Target sequence: MEQELREGASLFPEYYERSLGLSKGRDGDCPSLVLAYLGDGLYDLFVRDYVIFHYPGNIKRMNEKKKRLVCASAQSEIMGYLIGRKGLTEREMAVYRRARNHRSESRSKNSTILDYRRATGFEALLGDLYLRREGERLMELVSLGIRHLEGELHEG

Starting binder sequence: MSSGSSAERRREARRKMREAVERFRAAEARYEEVERRIAEGGSPELEEERNALENEMADAKEAYHIYKFIYNQ

Backbone model:
Amino acid sequence: MEQELREGASLFPEYYERSLGLSKGRDGDCPSLVLAYLGDGLYDLFVRDYVIFHYPGNIKRMNEKKKRLVCASAQSEIMGYLIGRKGLTEREMAVYRRARNHRSESRSKNSTILDYRRATGFEALLGDLYLRREGERLMELVSLGIRHLEGELHEG
Amino acid sequence: MSSGSSAERRREARRKMREAVERFRAAEARYEEVERRIAEGGSPELEEERNALENEMADAKEAYHIYKFIYNQ
């Protein structure tokens, strides 16, 4: 019996999730830093895939491009764009802000504290959307973010 | 929130942008003072204040982005 697809779009096949035992969701909301932990890996994967397709070349240049798109300042800039255009729902903003405001015990040497906090919020937002099986919304935000960083979107 | 003509909307947005900048600067100045005190010998109260100021600066920055977008419409 095939499973219904009405519960939203998962980014990965059901077989993937069952093979890792992921079909049991967490009871209640997932902690902000756990969401960010997951979102960090997801966004890195998406950017690697994007770079391989759109910037063919040697691995050194691909890695340099990837780093520029995934660094904290880039993620912070994406959030500024999404917030400014009012492109986030109230729930999405709440998830972002909760993670952004989480007390941090580590300080990044490679970014400002504000960029680090906002990047953590961005990653938590992506992790939340993934766990809620809102894959189309997740990719919409990622696409808007990457296109903004690349200067491919019209302002306004 | 008042609404009006396009010119009035832009003037209101510009005023709100200036308010957000002032809010950010005030939080930033206090943040720098708290950072100095933590470097000289912190306390749980100073660490908590630093965290609150970081959140306030982020809030002000995000308000600025919202009104800047409105101003540029």

The target is Mini-ribonuclease 3 from Oribacterium sp. oral taxon 078, and the binder is a 73-residue minibinder. The site is largely helical and rich in arginine: target Arg97, Arg100, Arg103, Arg107, Arg117 and Arg118 lie alongside the more hydrophobic Ile83, Tyr96, Ile113 and Leu114. The binder meets it mainly with its second helix.

All structures and binding outcomes here are computed, not measured. Each candidate is made from the best design so far, the incumbent, and compared with it.

The first candidate is E54N/Q73K. Binder Glu54 forms salt bridges with target Arg107 and Arg117 and rests against Ile113, while the binder's terminal Gln73 has no steady partner. Is this variant predicted to be the better binder?

Prediction: No, worse. It cannot be placed reliably on the target. Losing the salt bridges is a likely cause, though neither mutation is tested alone.

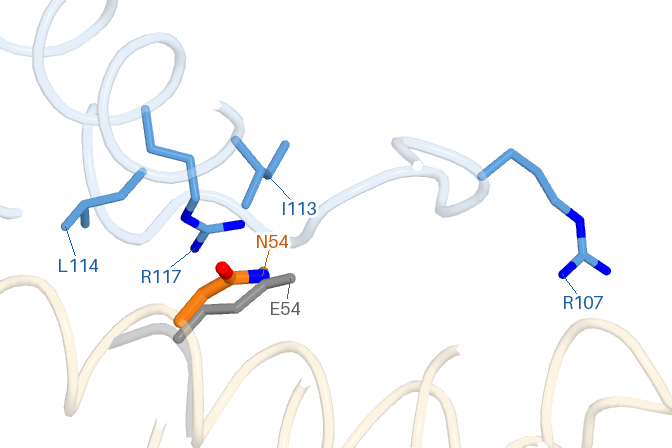
E54N near target Arg107, Ile113 and Arg117, with the old side chain gray, the new one orange and target residues blue. Each close-up shows one of several predicted models, with close polar atoms joined by dashes; the text counts only contacts that most of the models share.

In A58S/E62D, binder Ala58 starts against target Arg100. Binder Glu62 touches target Ile83, hydrogen-bonds to Tyr96 and pairs with Arg97, Arg100 and Arg118. Is binding impaired?

Prediction: No, it is preserved, and the incumbent stays. Ser58 still meets target Arg100, Asp62 gives up only the bridge to Arg97, and binder His65 gains a hydrogen bond to target Arg118. The shorter acid appears to do much the same job.

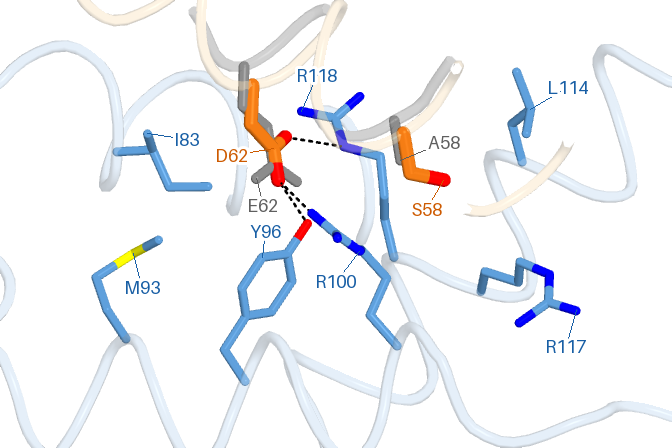
A58S/E62D with target Ile83, Tyr96, Arg100 and Arg118.

N51E/N55W replaces binder Asn51, which lies against target Arg103 and hydrogen-bonds to Arg117, and binder Asn55, which touches target Asn101. Is it beneficial, detrimental or neutral?

Prediction: Strongly detrimental. No dependable binding arrangement emerges. Tryptophan may be too bulky here, or glutamate may fail to reproduce the amide's hydrogen bonding.

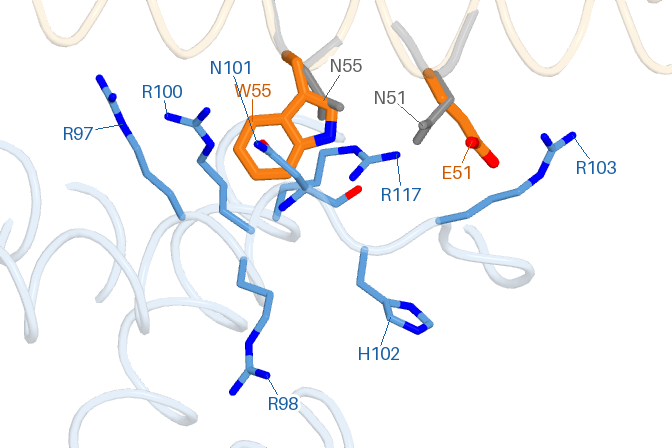
N51E/N55W laid onto the earlier design's pose, near target Asn101, Arg103 and Arg117.

E47Q removes the charge from binder Glu47, which only grazes target Arg103. Is this variant a poorer binder than the incumbent?

Prediction: No, an equivalent one, and it is not kept. Gln47 hydrogen-bonds to target Arg103, perhaps exchanging a loose charge attraction for a polar contact of similar worth.

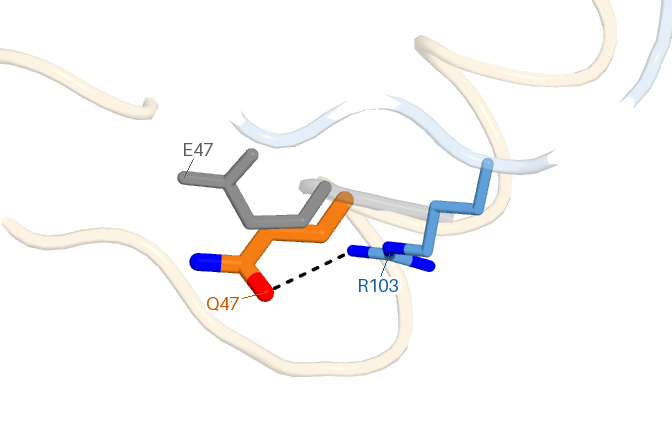
E47Q beside target Arg103.

E47N/N51A changes that same glutamate together with binder Asn51, the partner of target Arg103 and Arg117. Which way does affinity shift?

Prediction: Downward; affinity likely drops. The binder's placement becomes uncertain. Since position 47 tolerates neutral glutamine, suspicion falls on alanine's inability to make the Asn51 hydrogen bond, although Asn47 could also contribute.

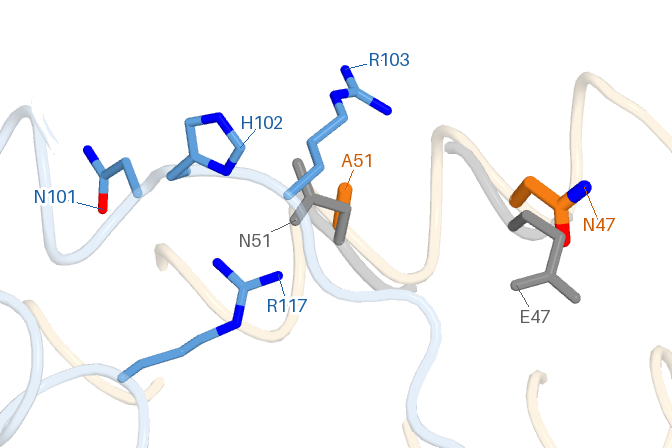
E47N/N51A with target Asn101, Arg103 and Arg117.

E47K/E62R reverses the charges of binder Glu47, at the fringe near target Arg103, and binder Glu62, amid target Arg97, Arg100 and Arg118. In what direction, if any, would binding move?

Prediction: Steeply downward. The complex has no trustworthy geometry. Repulsion from the target's arginines is a plausible reason, particularly at position 62, where salt bridges are also forfeited.

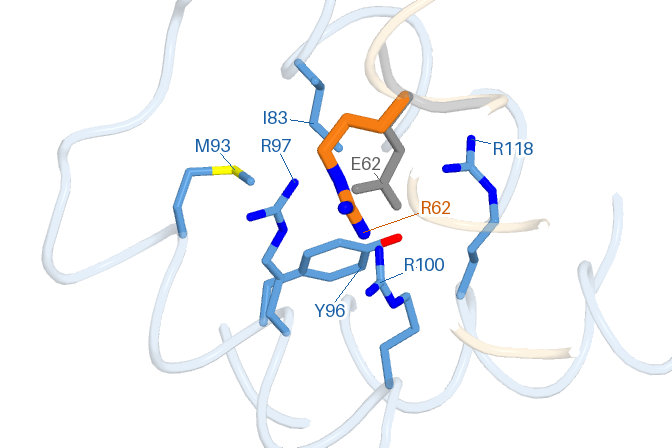
E62R laid onto the earlier design's pose, among target Tyr96, Arg97, Arg100 and Arg118.

E54N/F69Q alters binder Glu54, paired with target Arg107 and Arg117, and binder Phe69, whose ring lies on target Gly84 and Arg85. Is this variant predicted to be the better binder?

Prediction: No, far worse. Again there is no reliable placement. The fall exceeds that of E54N/Q73K, which suggests that the aromatic ring matters, although F69Q is not tested alone.

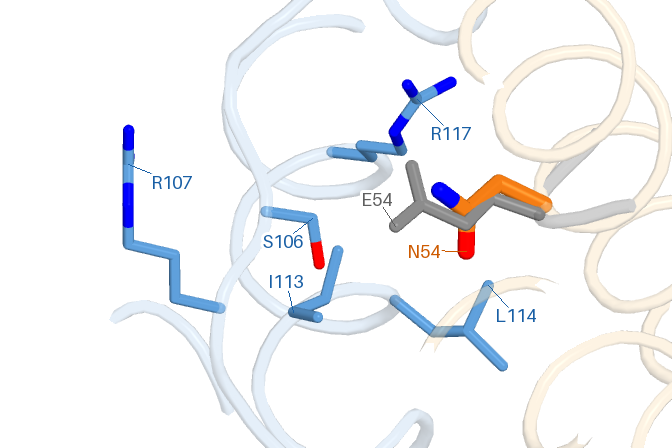
E54N with target Arg107, Ile113, Leu114 and Arg117.

I66S puts a small polar residue in place of binder Ile66, which leans on target Ile83. Is binding impaired?

Prediction: No, it is preserved, and the starting design remains the incumbent. Ser66 only brushes target Ile83 and Gly84. Binder Glu62 gains packing against target Arg118 as binder Lys61 loses it, and binder His65 leaves target Gly80. A large hydrophobic side chain seems dispensable at position 66.

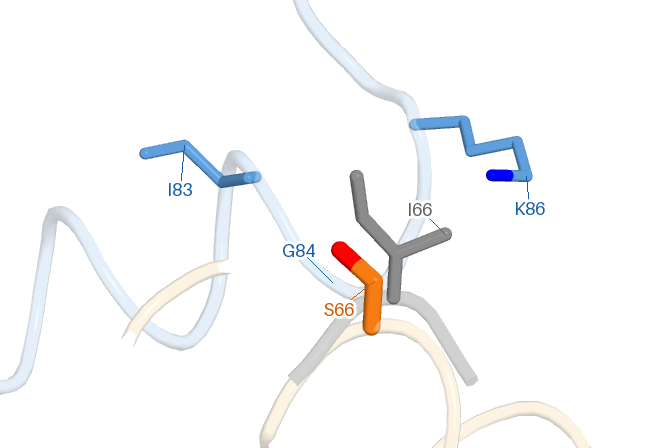
I66S near target Ile83, Gly84 and Lys86.

H65D/I66V makes an acid of binder His65, which sits against target Gly80, and trims binder Ile66 beside target Ile83. Which label fits: beneficial, detrimental or neutral?

Prediction: Beneficial, and this candidate becomes the incumbent. Asp65 keeps the contact with target Gly80 and adds a salt bridge to Arg118, while Val66 skims target Ile83, Gly84 and Lys86. The new charge pair is the likelier explanation, but the mutations arrive together.

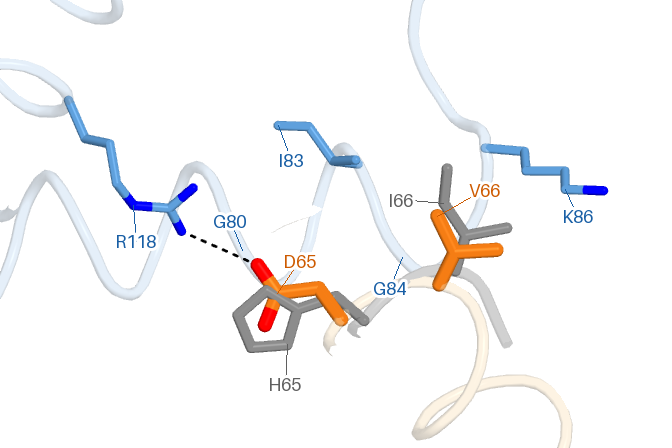
H65D/I66V with target Gly80, Ile83 and Arg118.

F69W enlarges the ring of binder Phe69, which covers target Gly84 and Arg85. Is this variant a poorer binder than the new incumbent?

Prediction: Yes, a poorer binder. Trp69 meets the same target residues, so the contacts do not explain the loss. The larger ring may simply fit this surface less well.

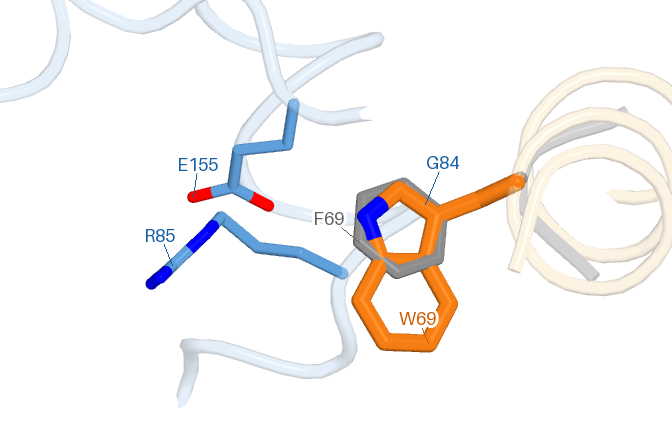
F69W near target Gly84, Arg85 and Glu155.

D59Y/K61I replaces binder Asp59, salt-bridged to target Arg100, and binder Lys61, which lies against target Leu114 and the like-charged Arg118. Which way does affinity shift?

Prediction: Downward; affinity likely drops a long way. The binder adopts a different pose, with Tyr59 lacking a steady partner and Ile61 against target Arg100 and Arg118. Losing the salt bridge may outweigh any relief from repulsion.

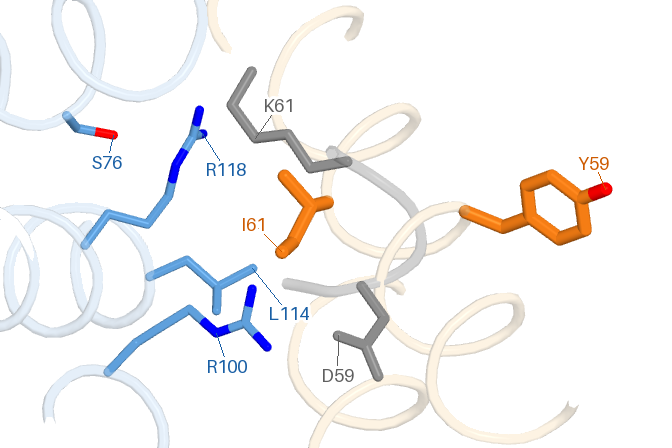
D59Y/K61I with target Arg100, Leu114 and Arg118.

R50N/E54W changes binder Arg50, which has no stable target contact in this incumbent, and binder Glu54, which touches target Ile113 and pairs with Arg117. In what direction, if any, would binding move?

Prediction: Downward. Trp54 spreads over target Ile113, Leu114 and Arg117, Asn50 grazes target Arg107, and binder Phe69 reaches target Tyr81. The added packing apparently cannot replace the salt bridge, in keeping with the earlier losses when Glu54 is removed.

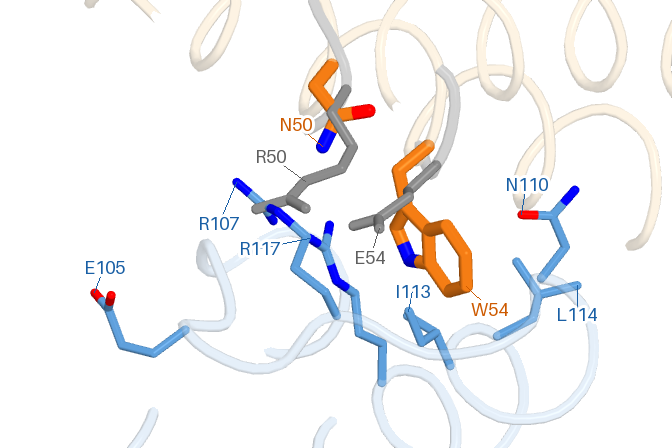
R50N/E54W near target Arg107, Ile113, Leu114 and Arg117.

N55D/K61E introduces acids at binder Asn55, next to target Asn101, and binder Lys61, next to target Leu114 and Arg118. Is this variant predicted to be the better binder?

Prediction: No, far worse. Without a reliable complex, contacts offer no explanation. One possibility is that the new acids crowd those already on the binder's helix, so even a positive site need not reward more negative charge.

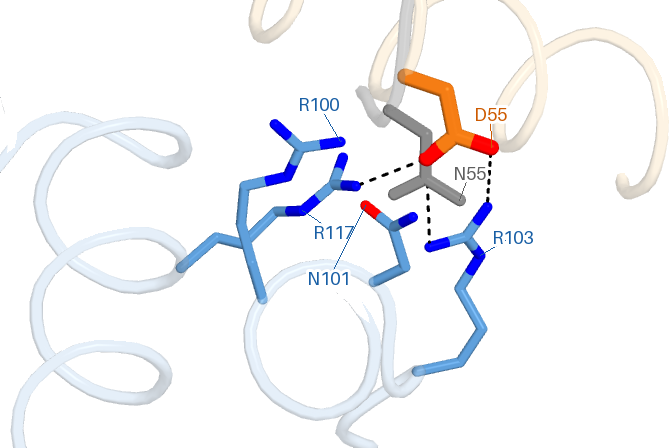
N55D with target Arg100, Asn101, Arg103 and Arg117.

P44E replaces binder Pro44, a second-helix residue that makes no lasting contact with the target. Is binding impaired?

Prediction: Not at all; it is enhanced, and the mutation is carried forward. Glu44 forms a salt bridge with target Arg103. Extending the interface this way probably accounts for the gain, though removing proline may also affect the helix.

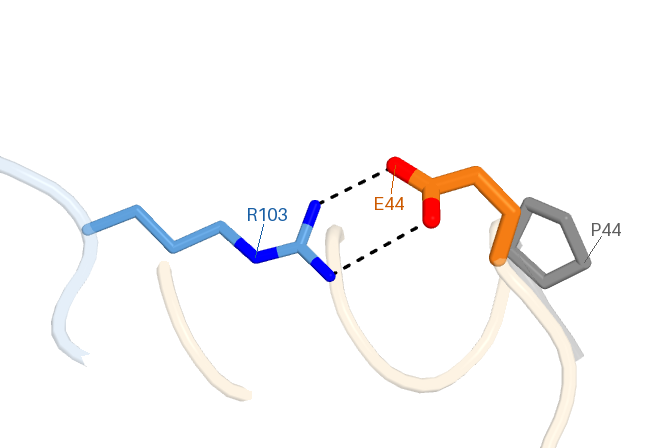
P44E beside target Arg103.

Y31K/E62D changes Tyr31 in the binder's first helix, which brushes target Ile113. It also shortens binder Glu62, now touching target Ile83, hydrogen-bonded to Tyr96 and paired with Arg100 and Arg118. Is it beneficial, detrimental or neutral?

Prediction: Beneficial, and both mutations join the incumbent. Lys31 and Asp62 keep their predecessors' contacts, while binder Asp59 gains a salt bridge to target Arg97. That bridge may help, but neither mutation can take sole credit, and E62D brings no gain in its earlier pairing with A58S.

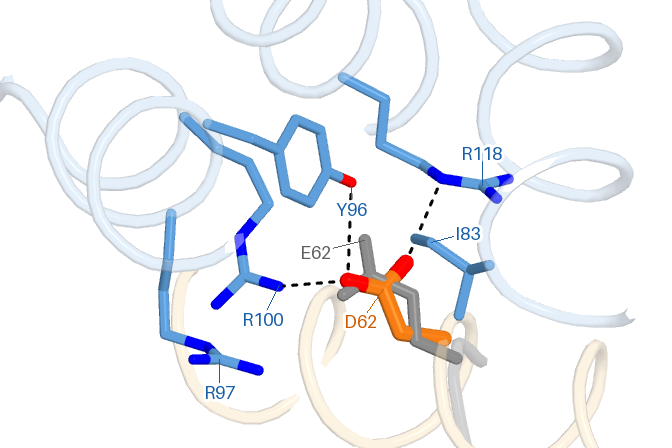
E62D among target Ile83, Tyr96, Arg97, Arg100 and Arg118.

A58L enlarges binder Ala58, which rests against target Arg100. Is this variant a poorer binder than the incumbent?

Prediction: No, an equivalent one, so alanine stays. Leu58 reaches target Arg100, Leu114, Arg117 and Arg118, and binder Lys31 hydrogen-bonds to target Asn110. However, binder Glu54 and Lys61 lose their packing against target Arg117 and Leu114, respectively. The gains and losses may cancel.

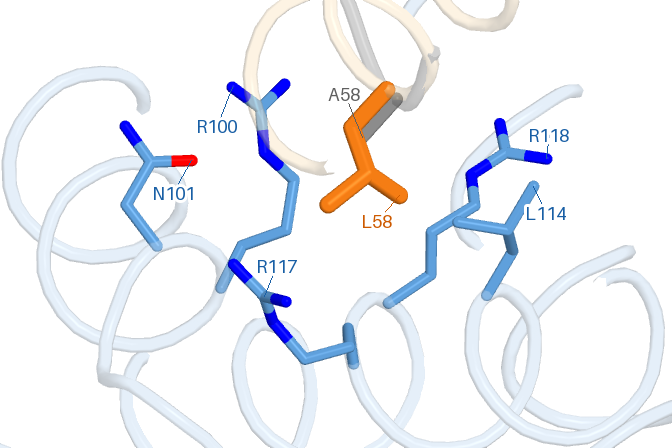
A58L with target Arg100, Leu114, Arg117 and Arg118.

The best design overall carries Y31K/P44E/E62D/H65D/I66V. It is predicted to bind far better than the start, and its interface is modelled with confidence.

Final binder sequence: MSSGSSAERRREARRKMREAVERFRAAEARKEEVERRIAEGGSEELEEERNALENEMADAKDAYDVYKFIYNQ

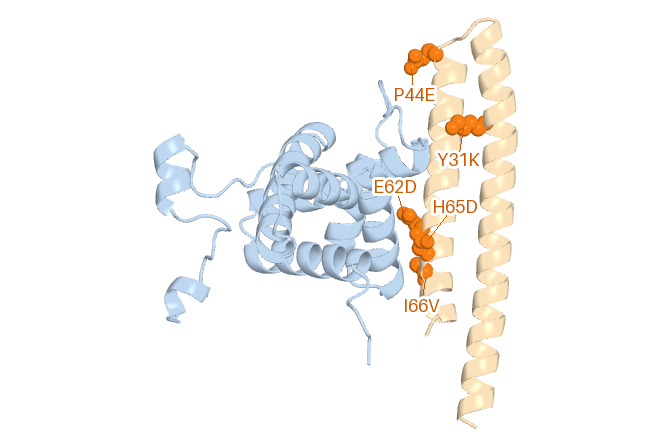
The whole final complex, with the target pale blue, the binder pale orange and side chains that differ from the start as orange spheres.

The predictions favor a helix whose acids are placed to meet particular arginines. Binder Glu44 pairs with target Arg103, Glu54 with target Arg117, Asp59 with target Arg97 and Arg100, and Asp65 with target Arg118. Binder position 62 accepts either acid, bridging target Arg100 and Arg118 while hydrogen-bonding to Tyr96.

Around these charges, the predictions favor keeping binder Asn51 and Asn55, which both hydrogen-bond to target Arg117 in the final design, and binder Lys61, although the evidence for each comes from paired mutations. Phenylalanine suits binder position 69, over target Tyr81, Gly84 and Arg85, better than tryptophan does. Binder Phe24 contacts target Leu114 but is untested, while binder positions 47, 58 and 66 allow some variety.

The changes to avoid are those found in candidates predicted to bind worse: removing the acid at binder position 54 or 59, reversing the charge at 62, putting tryptophan at 54, 55 or 69, and adding acids at 51, 55 or 61 merely because the site is positive.